Engineer: The target is an ATP-binding protein from the Bacteroidota/Chlorobiota group: MSSKNKVNDKVKNPKSDYPELRVKSSTENLVRIREFVNNSARKFGISEEIVGSLVLAVDEASSNIIRHAYKNQPDGEITVVLFVEDNQCTIVLTDHGVGFNPDQVRTPDMVAYLKEKKRGGLGIHLMKKLMDEVDYHSVTGEYNKLVLRKKIA

The starting minibinder is: MTVAELLEILENYVEEQEEYKPFSKIVRKVARKYSKNEYFTREKLRELKKELRRELMKGGGGGENRDVVKLFIERASAFLEMLDEMEEE

Computed backbone of the complex, before any changes:
Amino acid sequence: MSSKNKVNDKVKNPKSDYPELRVKSSTENLVRIREFVNNSARKFGISEEIVGSLVLAVDEASSNIIRHAYKNQPDGEITVVLFVEDNQCTIVLTDHGVGFNPDQVRTPDMVAYLKEKKRGGLGIHLMKKLMDEVDYHSVTGEYNKLVLRKKIA
Amino acid sequence: MTVAELLEILENYVEEQEEYKPFSKIVRKVARKYSKNEYFTREKLRELKKELRRELMKGGGGGENRDVVKLFIERASAFLEMLDEMEEE
């Protein structure tokens, strides 16, 4: 009993006590995600202005997960983790839906975008405007992780 | 870009967002208040936020509707500012 538990303790992430939220991919759960981020960030003493940016970015991110990763199906799982380290807030959103192409991170030509009547592809750029870092990791058949980081000082 | 062009892109973006989709008609209504030749400026952003809030609040919102409207306006403002910044490149 005790010796096998010691091995688990050695691989335990010291960040295992971070606030975490798990919800289904239904749009009514967007408010729960926003409240989670707002409340968790405030507990870390993050300023109202930065909390506002975090909530906006997470609102965009979670909406994209529901719409694109889960195709508006409400049975998917979204996990949100928020932590603060080295004067930086990190939010990780994890889903198990369809991944997206990270090549969409490049700034589009907006004249061509309008002229060609393009739609979509701008949400990642909104997140990049609000955050200092936006990283996306996709492992086909396992998970997608969106990592949002913002300096809090 | 003109105010009308930026608001057209915003309208399309809003239509893609399930929670905010009903606001797309309001974005269109506000867009019609601007001439087609009027260019977007940061001063216009404040004016647009006021117009969007006015139109969205006509329905008499409860606390939850007020919170969603407030969030939408801030998100739309950030989106419009982003579009303006992208044009300069």

Analyst: All structures and binding changes here are computed from predicted interfaces, not measured.

Engineer: What does Glu5Leu + Tyr13His + Val68Glu do to the binder?

Analyst: The modelled interface is essentially unchanged, so the start remains the parent sequence. In helix 1, Leu5 rests on target Leu114 as the glutamate did, and His13 keeps the hydrogen bond to target Glu60 without the tyrosine's packing. Position 68 stays off the target. Binder Gln17 gains a hydrogen bond to that same glutamate, perhaps offsetting binder Glu15's lost salt bridge to target Arg119.

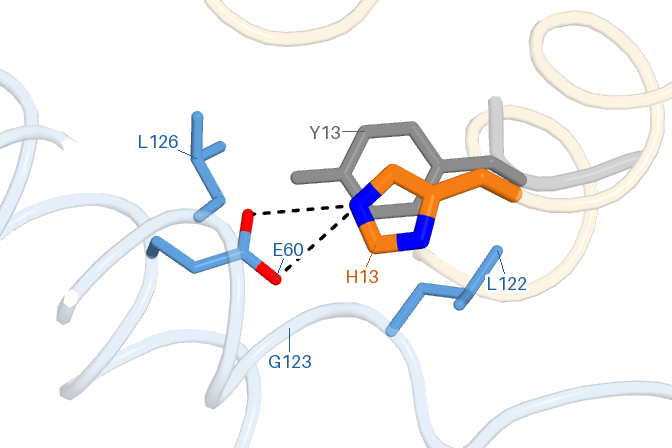
Tyr13His near target Glu60, Leu122 and Leu126, with the old side chain gray, the new one orange and target residues blue. The close-ups each come from a single predicted structure, whose polar contacts are dashed; the text goes by what most predictions agree on, which may be fewer bonds.

Engineer: How about Glu16Leu + Glu18Lys + Glu81Ile?

Analyst: This variant is predicted to diminish binding. Leu16 keeps the backbone hydrogen bond involving target Arg67, but its hydrocarbon side chain can only lean on target Gly120, whose backbone the glutamate hydrogen-bonded. Ile81, in helix 4, gives up a salt bridge to target Lys129, while Lys18 still lies against target Thr27. The lost polar pairings are a plausible cause.

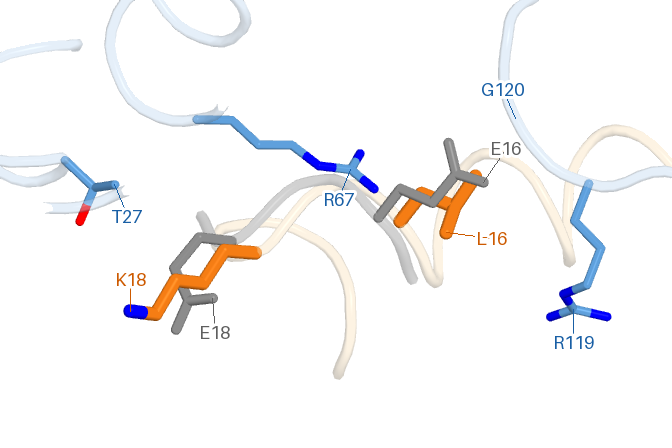
Glu16Leu and Glu18Lys with target Thr27, Arg67, Arg119 and Gly120.

Engineer: And Glu16Ser + Gln17Arg + Tyr20Arg, around the turn between helices 1 and 2?

Analyst: The modelled interface deteriorates sharply, and the binder has no reliable placement. In the parent sequence, Glu16 hydrogen-bonds to target Gly120 and Tyr20 to target Asp59. Serine may be too short, and the arginines add positive charge near target Arg67 and Arg34, but these are only inferences.

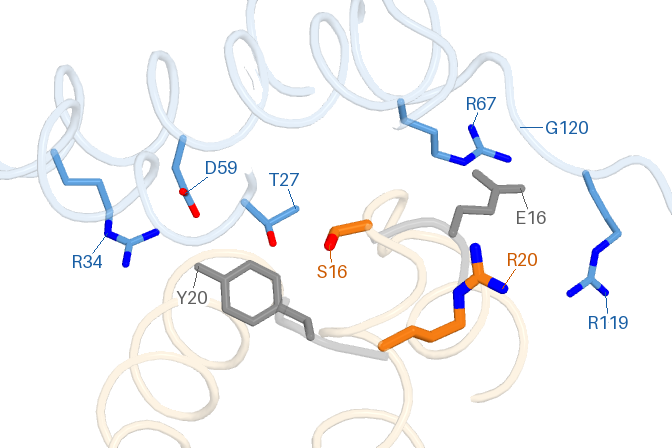
Glu16Ser and Tyr20Arg laid onto the parent pose, with target Arg34, Asp59, Arg67 and Gly120.

Engineer: What happens with Ile9Phe + Glu74Val + Leu83Phe?

Analyst: Predicted binding diminishes greatly, leaving no dependable pose. Binder Ile9 was nestled against target Tyr113 and Leu114, Glu74 against target Leu56, and Leu83 against target Met110. Larger rings might crowd that hydrophobic surface, though no single substitution can be blamed.

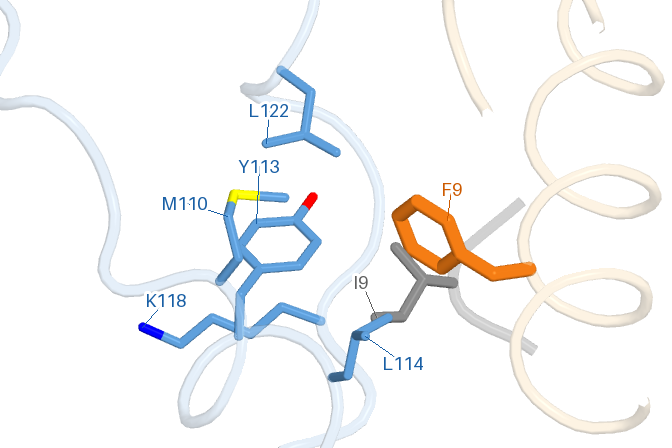
Ile9Phe beside target Met110, Tyr113, Leu114 and Leu122.

Engineer: What about Glu5Leu + Glu15Ala + Arg75Gln?

Analyst: The modelled interface deteriorates severely, with the binder's position uncertain. Leu5 was tolerated earlier, as was losing Glu15's salt bridge, so suspicion falls on position 75 in helix 4. Its arginine bridges target Asp59 and Glu60, an acidic pair whose charge glutamine cannot balance.

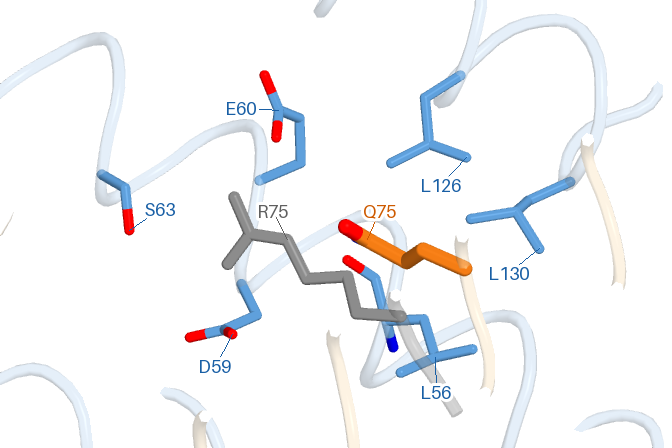
Arg75Gln laid onto the parent pose, near target Leu56, Asp59 and Glu60.

Engineer: How does Tyr13Phe + Leu71His + Glu74Lys fare?

Analyst: Predicted binding holds about level, and the parent sequence stays. Lacking a hydroxyl, Phe13 trades the hydrogen bond to target Glu60 for packing on target Leu122, Gly123 and Leu126. His71, in helix 4, still lies against target Arg34 and adds a hydrogen bond to target Asp59. However, binder Arg75 loses its salt bridge to that aspartate, and Lys74 only grazes target Leu56. Gains and losses may cancel.

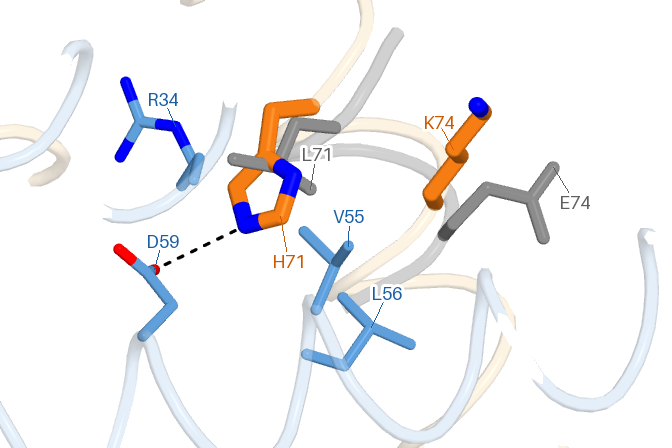
Leu71His and Glu74Lys with target Arg34, Val55, Leu56 and Asp59.

Engineer: What comes of Gln17His + Arg75His + Glu87Ala?

Analyst: The modelled interface improves, and this becomes the parent sequence. In the loop, His17 hydrogen-bonds to target Glu60, which the glutamine only brushed. His75 gives up the arginine's salt bridges but hydrogen-bonds to target Asp59, stays against Glu60 and adds packing on target Leu56. Ala87 just reaches target Met110 as binder Leu83 loosens from it. The histidines are the likelier contributors, and a full positive charge at 75 appears optional if the side chain still engages the acids.

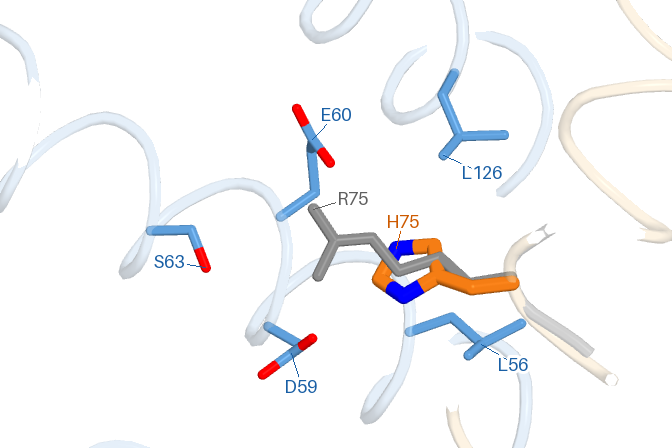
Arg75His among target Leu56, Asp59, Glu60 and Leu126.

Engineer: What follows from Glu15Pro + Ala78Gly + Glu85Phe?

Analyst: A large drop in predicted binding, with no trustworthy pose. Proline and glycine both tend to destabilize helices, and here they enter helices 1 and 4. Glu15 and Glu85 also had salt bridges to target Arg119 and Lys129, respectively, which neither replacement can form. Either effect could be responsible.

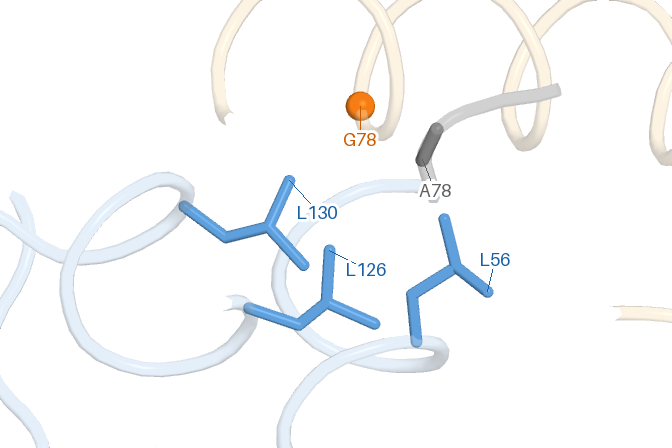
Ala78Gly facing target Leu56, Leu126 and Leu130.

Engineer: And Ala4Arg + Leu71His + His75Lys?

Analyst: This is predicted to boost binding, so it becomes the parent sequence. Where leucine only packed on target Arg34, His71 packs on and hydrogen-bonds to both Arg34 and target Asp59, fitting a ring that can donate and accept. Lys75 restores salt bridges to target Asp59 and Glu60 while its carbon chain lies along target Leu56 and Leu126. Arg4 makes no lasting contact. His71 also appeared in a neutral variant, so its benefit may depend on its neighbours.

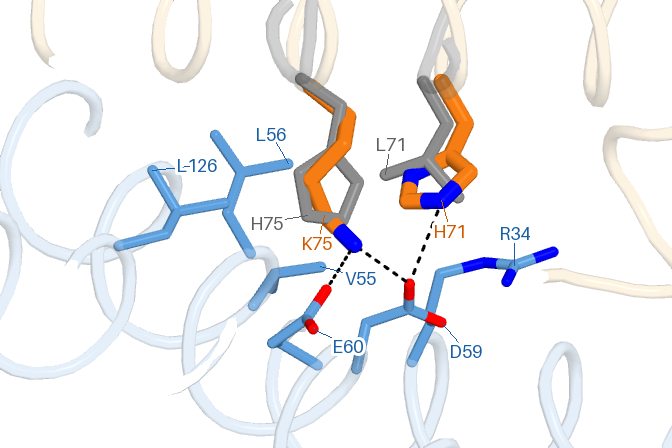
His75Lys and Leu71His with target Arg34, Leu56, Asp59, Glu60 and Leu126.

Engineer: What does Glu16Asp + Glu19Tyr + Leu83Thr do?

Analyst: The modelled interface deteriorates markedly. The shorter Asp16 forms a salt bridge with target Arg67 but loses the backbone hydrogen bonds involving that residue and target Gly120. In helix 2, Tyr19 replaces a salt bridge to target Arg34 with a hydrogen bond and packing. Thr83 remains marginal. Binder Asn12 also loses its hydrogen bond to target Arg119, suggesting a weaker hold on that loop.

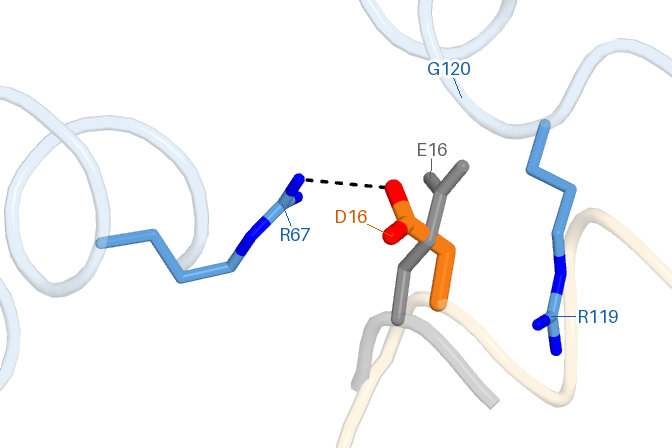
Glu16Asp near target Arg67, Arg119 and Gly120.

Engineer: How about Glu74Ile + Lys75Leu + Leu83Phe, all in helix 4?

Analyst: They are predicted to diminish binding substantially. Ile74 extends its packing from target Leu56 to Glu49 and Gly52, and Phe83 settles on target Met110. But Leu75 touches only target Leu56, abandoning the acidic pair, and binder Asn12 leaves target Arg119. The added hydrophobic contact apparently cannot replace those polar links.

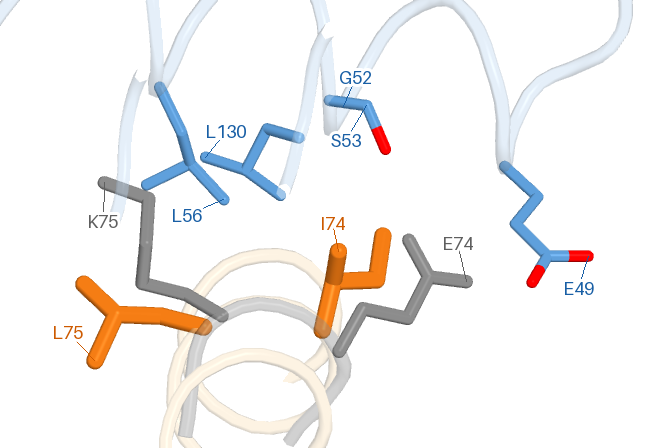
Lys75Leu and Glu74Ile near target Glu49, Gly52 and Leu56, with the old binder laid onto the new pose.

Engineer: What about Glu8Gln + Asn12Tyr + Glu74Arg?

Analyst: Here the modelled interface deteriorates. Tyr12, in helix 1, packs on target Arg119 without the asparagine's hydrogen bond, and binder His71 loses its hydrogen bond to target Arg34. Gln8 and Arg74 touch target Leu114 and Leu56 much as their predecessors did, so the missing hydrogen bonds are the likelier explanation.

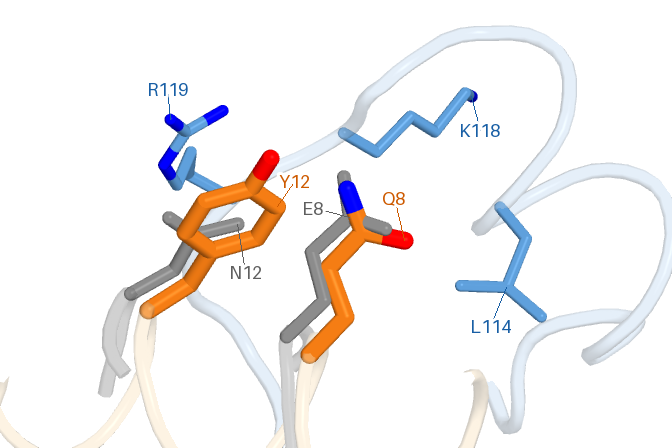
Asn12Tyr and Glu8Gln with target Leu114, Lys118 and Arg119.

Engineer: And Glu8Asp + Arg42Glu + Asn65Asp?

Analyst: Predicted binding hardly moves, and the parent sequence is kept. Asp8 loses a faint touch on target Leu114, while positions 42 and 65 stay clear of the target. Binder Glu19 swaps its salt bridge to target Arg34 for contacts with target Leu30 and Ser63. His71 again loses its hydrogen bond to that arginine, so this loss alone need not be costly.

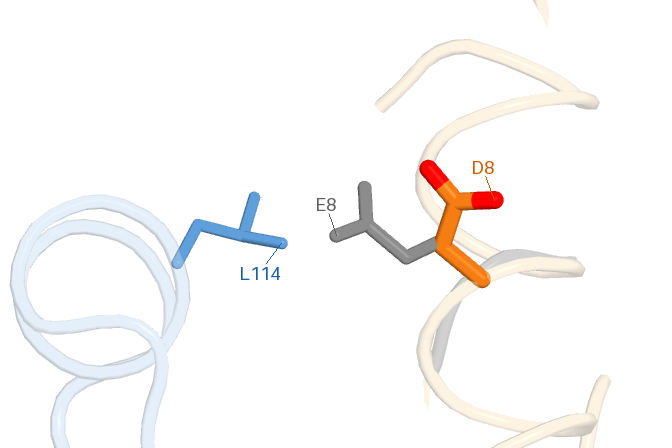
Glu8Asp beside target Leu114.

Engineer: What happens with Lys75Met + Glu81Asp + Glu85Tyr?

Analyst: The modelled interface deteriorates drastically, and no pose is convincing. Methionine has roughly lysine's reach but no charge for target Asp59 and Glu60. Tyr85 cannot keep the salt bridge to target Lys129, a residue that binder Glu81 only skimmed. Removing charge partners at both sites may be too much.

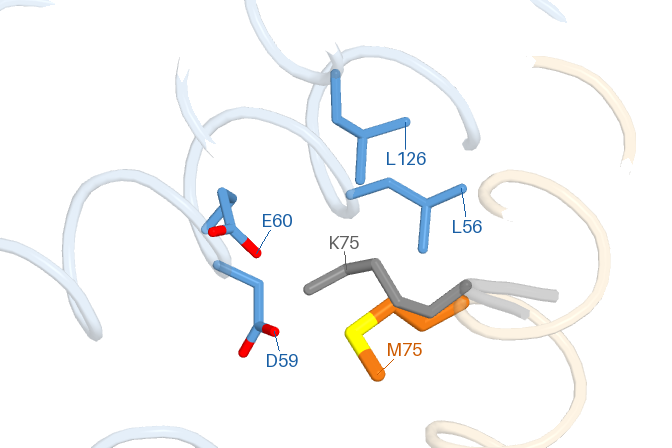
Lys75Met laid onto the parent pose, with target Leu56, Asp59, Glu60 and Leu126.

Engineer: How does Glu5Gly + Leu83Tyr + Glu85Leu fare?

Analyst: Predicted binding diminishes steeply. Gly5 has no side chain to rest on target Leu114, and binder Ile9 slips off target Tyr113. Tyr83 only grazes target Leu114 and Leu122, while Leu85 forfeits the salt bridge to target Lys129. A new bridge from binder Glu8 to target Lys117 does not appear to compensate.

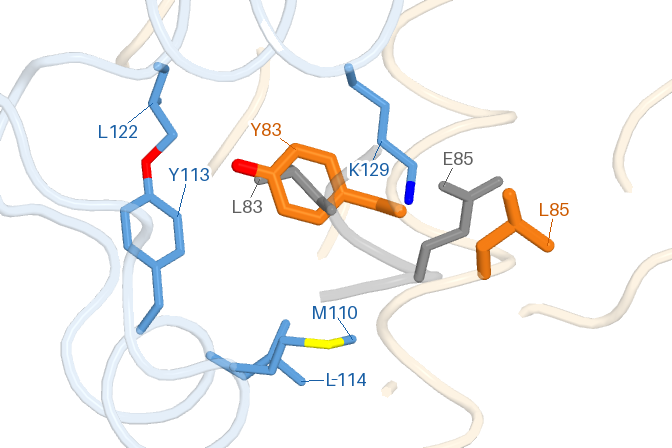
Leu83Tyr and Glu85Leu with target Met110, Leu114, Leu122 and Lys129.

Engineer: What comes of Ala78Glu + Glu85Tyr + Ala87Val?

Analyst: The modelled interface deteriorates considerably. Glu78 takes over the salt bridge to target Lys129, but presses a charged side chain against target Leu126 and Leu130, where alanine sat lightly. Tyr85 and Val87 make no sustained contact, and binder His71 loses its hydrogen bonds to target Arg34 and Asp59. The bulkier, charged residue may unsettle helix 4.

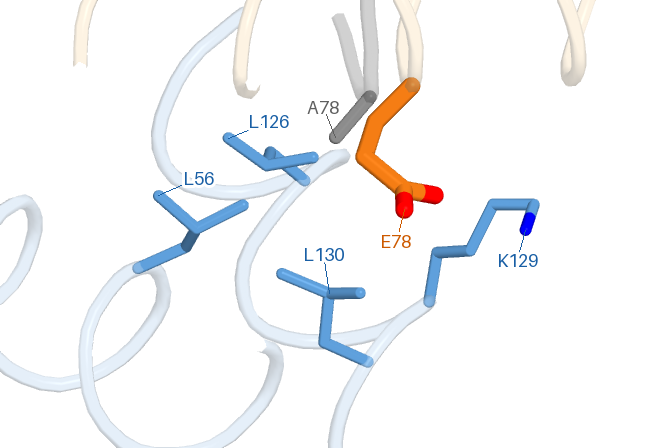
Ala78Glu among target Leu56, Leu126, Lys129 and Leu130.

Engineer: Which design comes out best overall?

Analyst: The one carrying Ala4Arg + Gln17His + Leu71His + Arg75Lys + Glu87Ala, with a confidently modelled interface and predicted binding far better than the start's: MTVRELLEILENYVEEHEEYKPFSKIVRKVARKYSKNEYFTREKLRELKKELRRELMKGGGGGENRDVVKHFIEKASAFLEMLDEMAEE

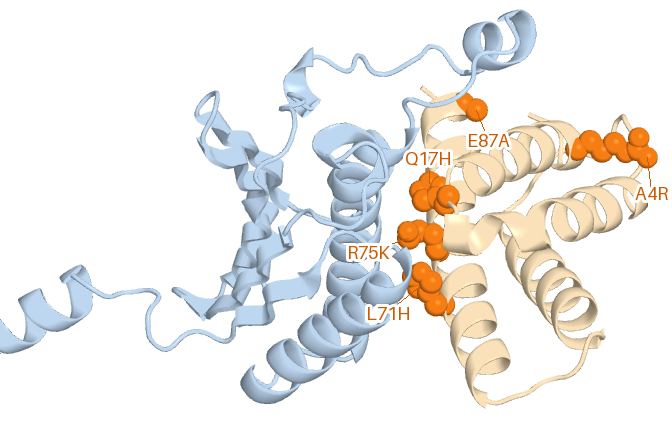
The final complex, target pale blue and binder pale orange, with side chains that differ from the start as orange spheres.

Engineer: So what does this target want from a binder?

Analyst: The predictions favor polar partners for target Asp59 and Glu60: lysine at binder position 75, histidines at 17 and 71, and the hydroxyls of Tyr13 and Tyr20, although the one at 13 appears negotiable. Around these, binder Asn12 and Glu16 hold the target's Arg119 and Gly120 loop, while Glu19 and Glu85 pair with target Arg34 and Lys129. Hydrophobic binder residues Ile9, Phe79, Met82 and Met86 cover the target surface that includes Met110, Tyr113, Leu114, Leu122 and Leu126.

Because substitutions came in groups, the warnings are inferences. The predictions favor keeping Glu16, Glu85 and the small Ala78, and avoiding glutamine, leucine or methionine at 75, aromatic bulk at 9 and 83, and proline or glycine within the contacting helices.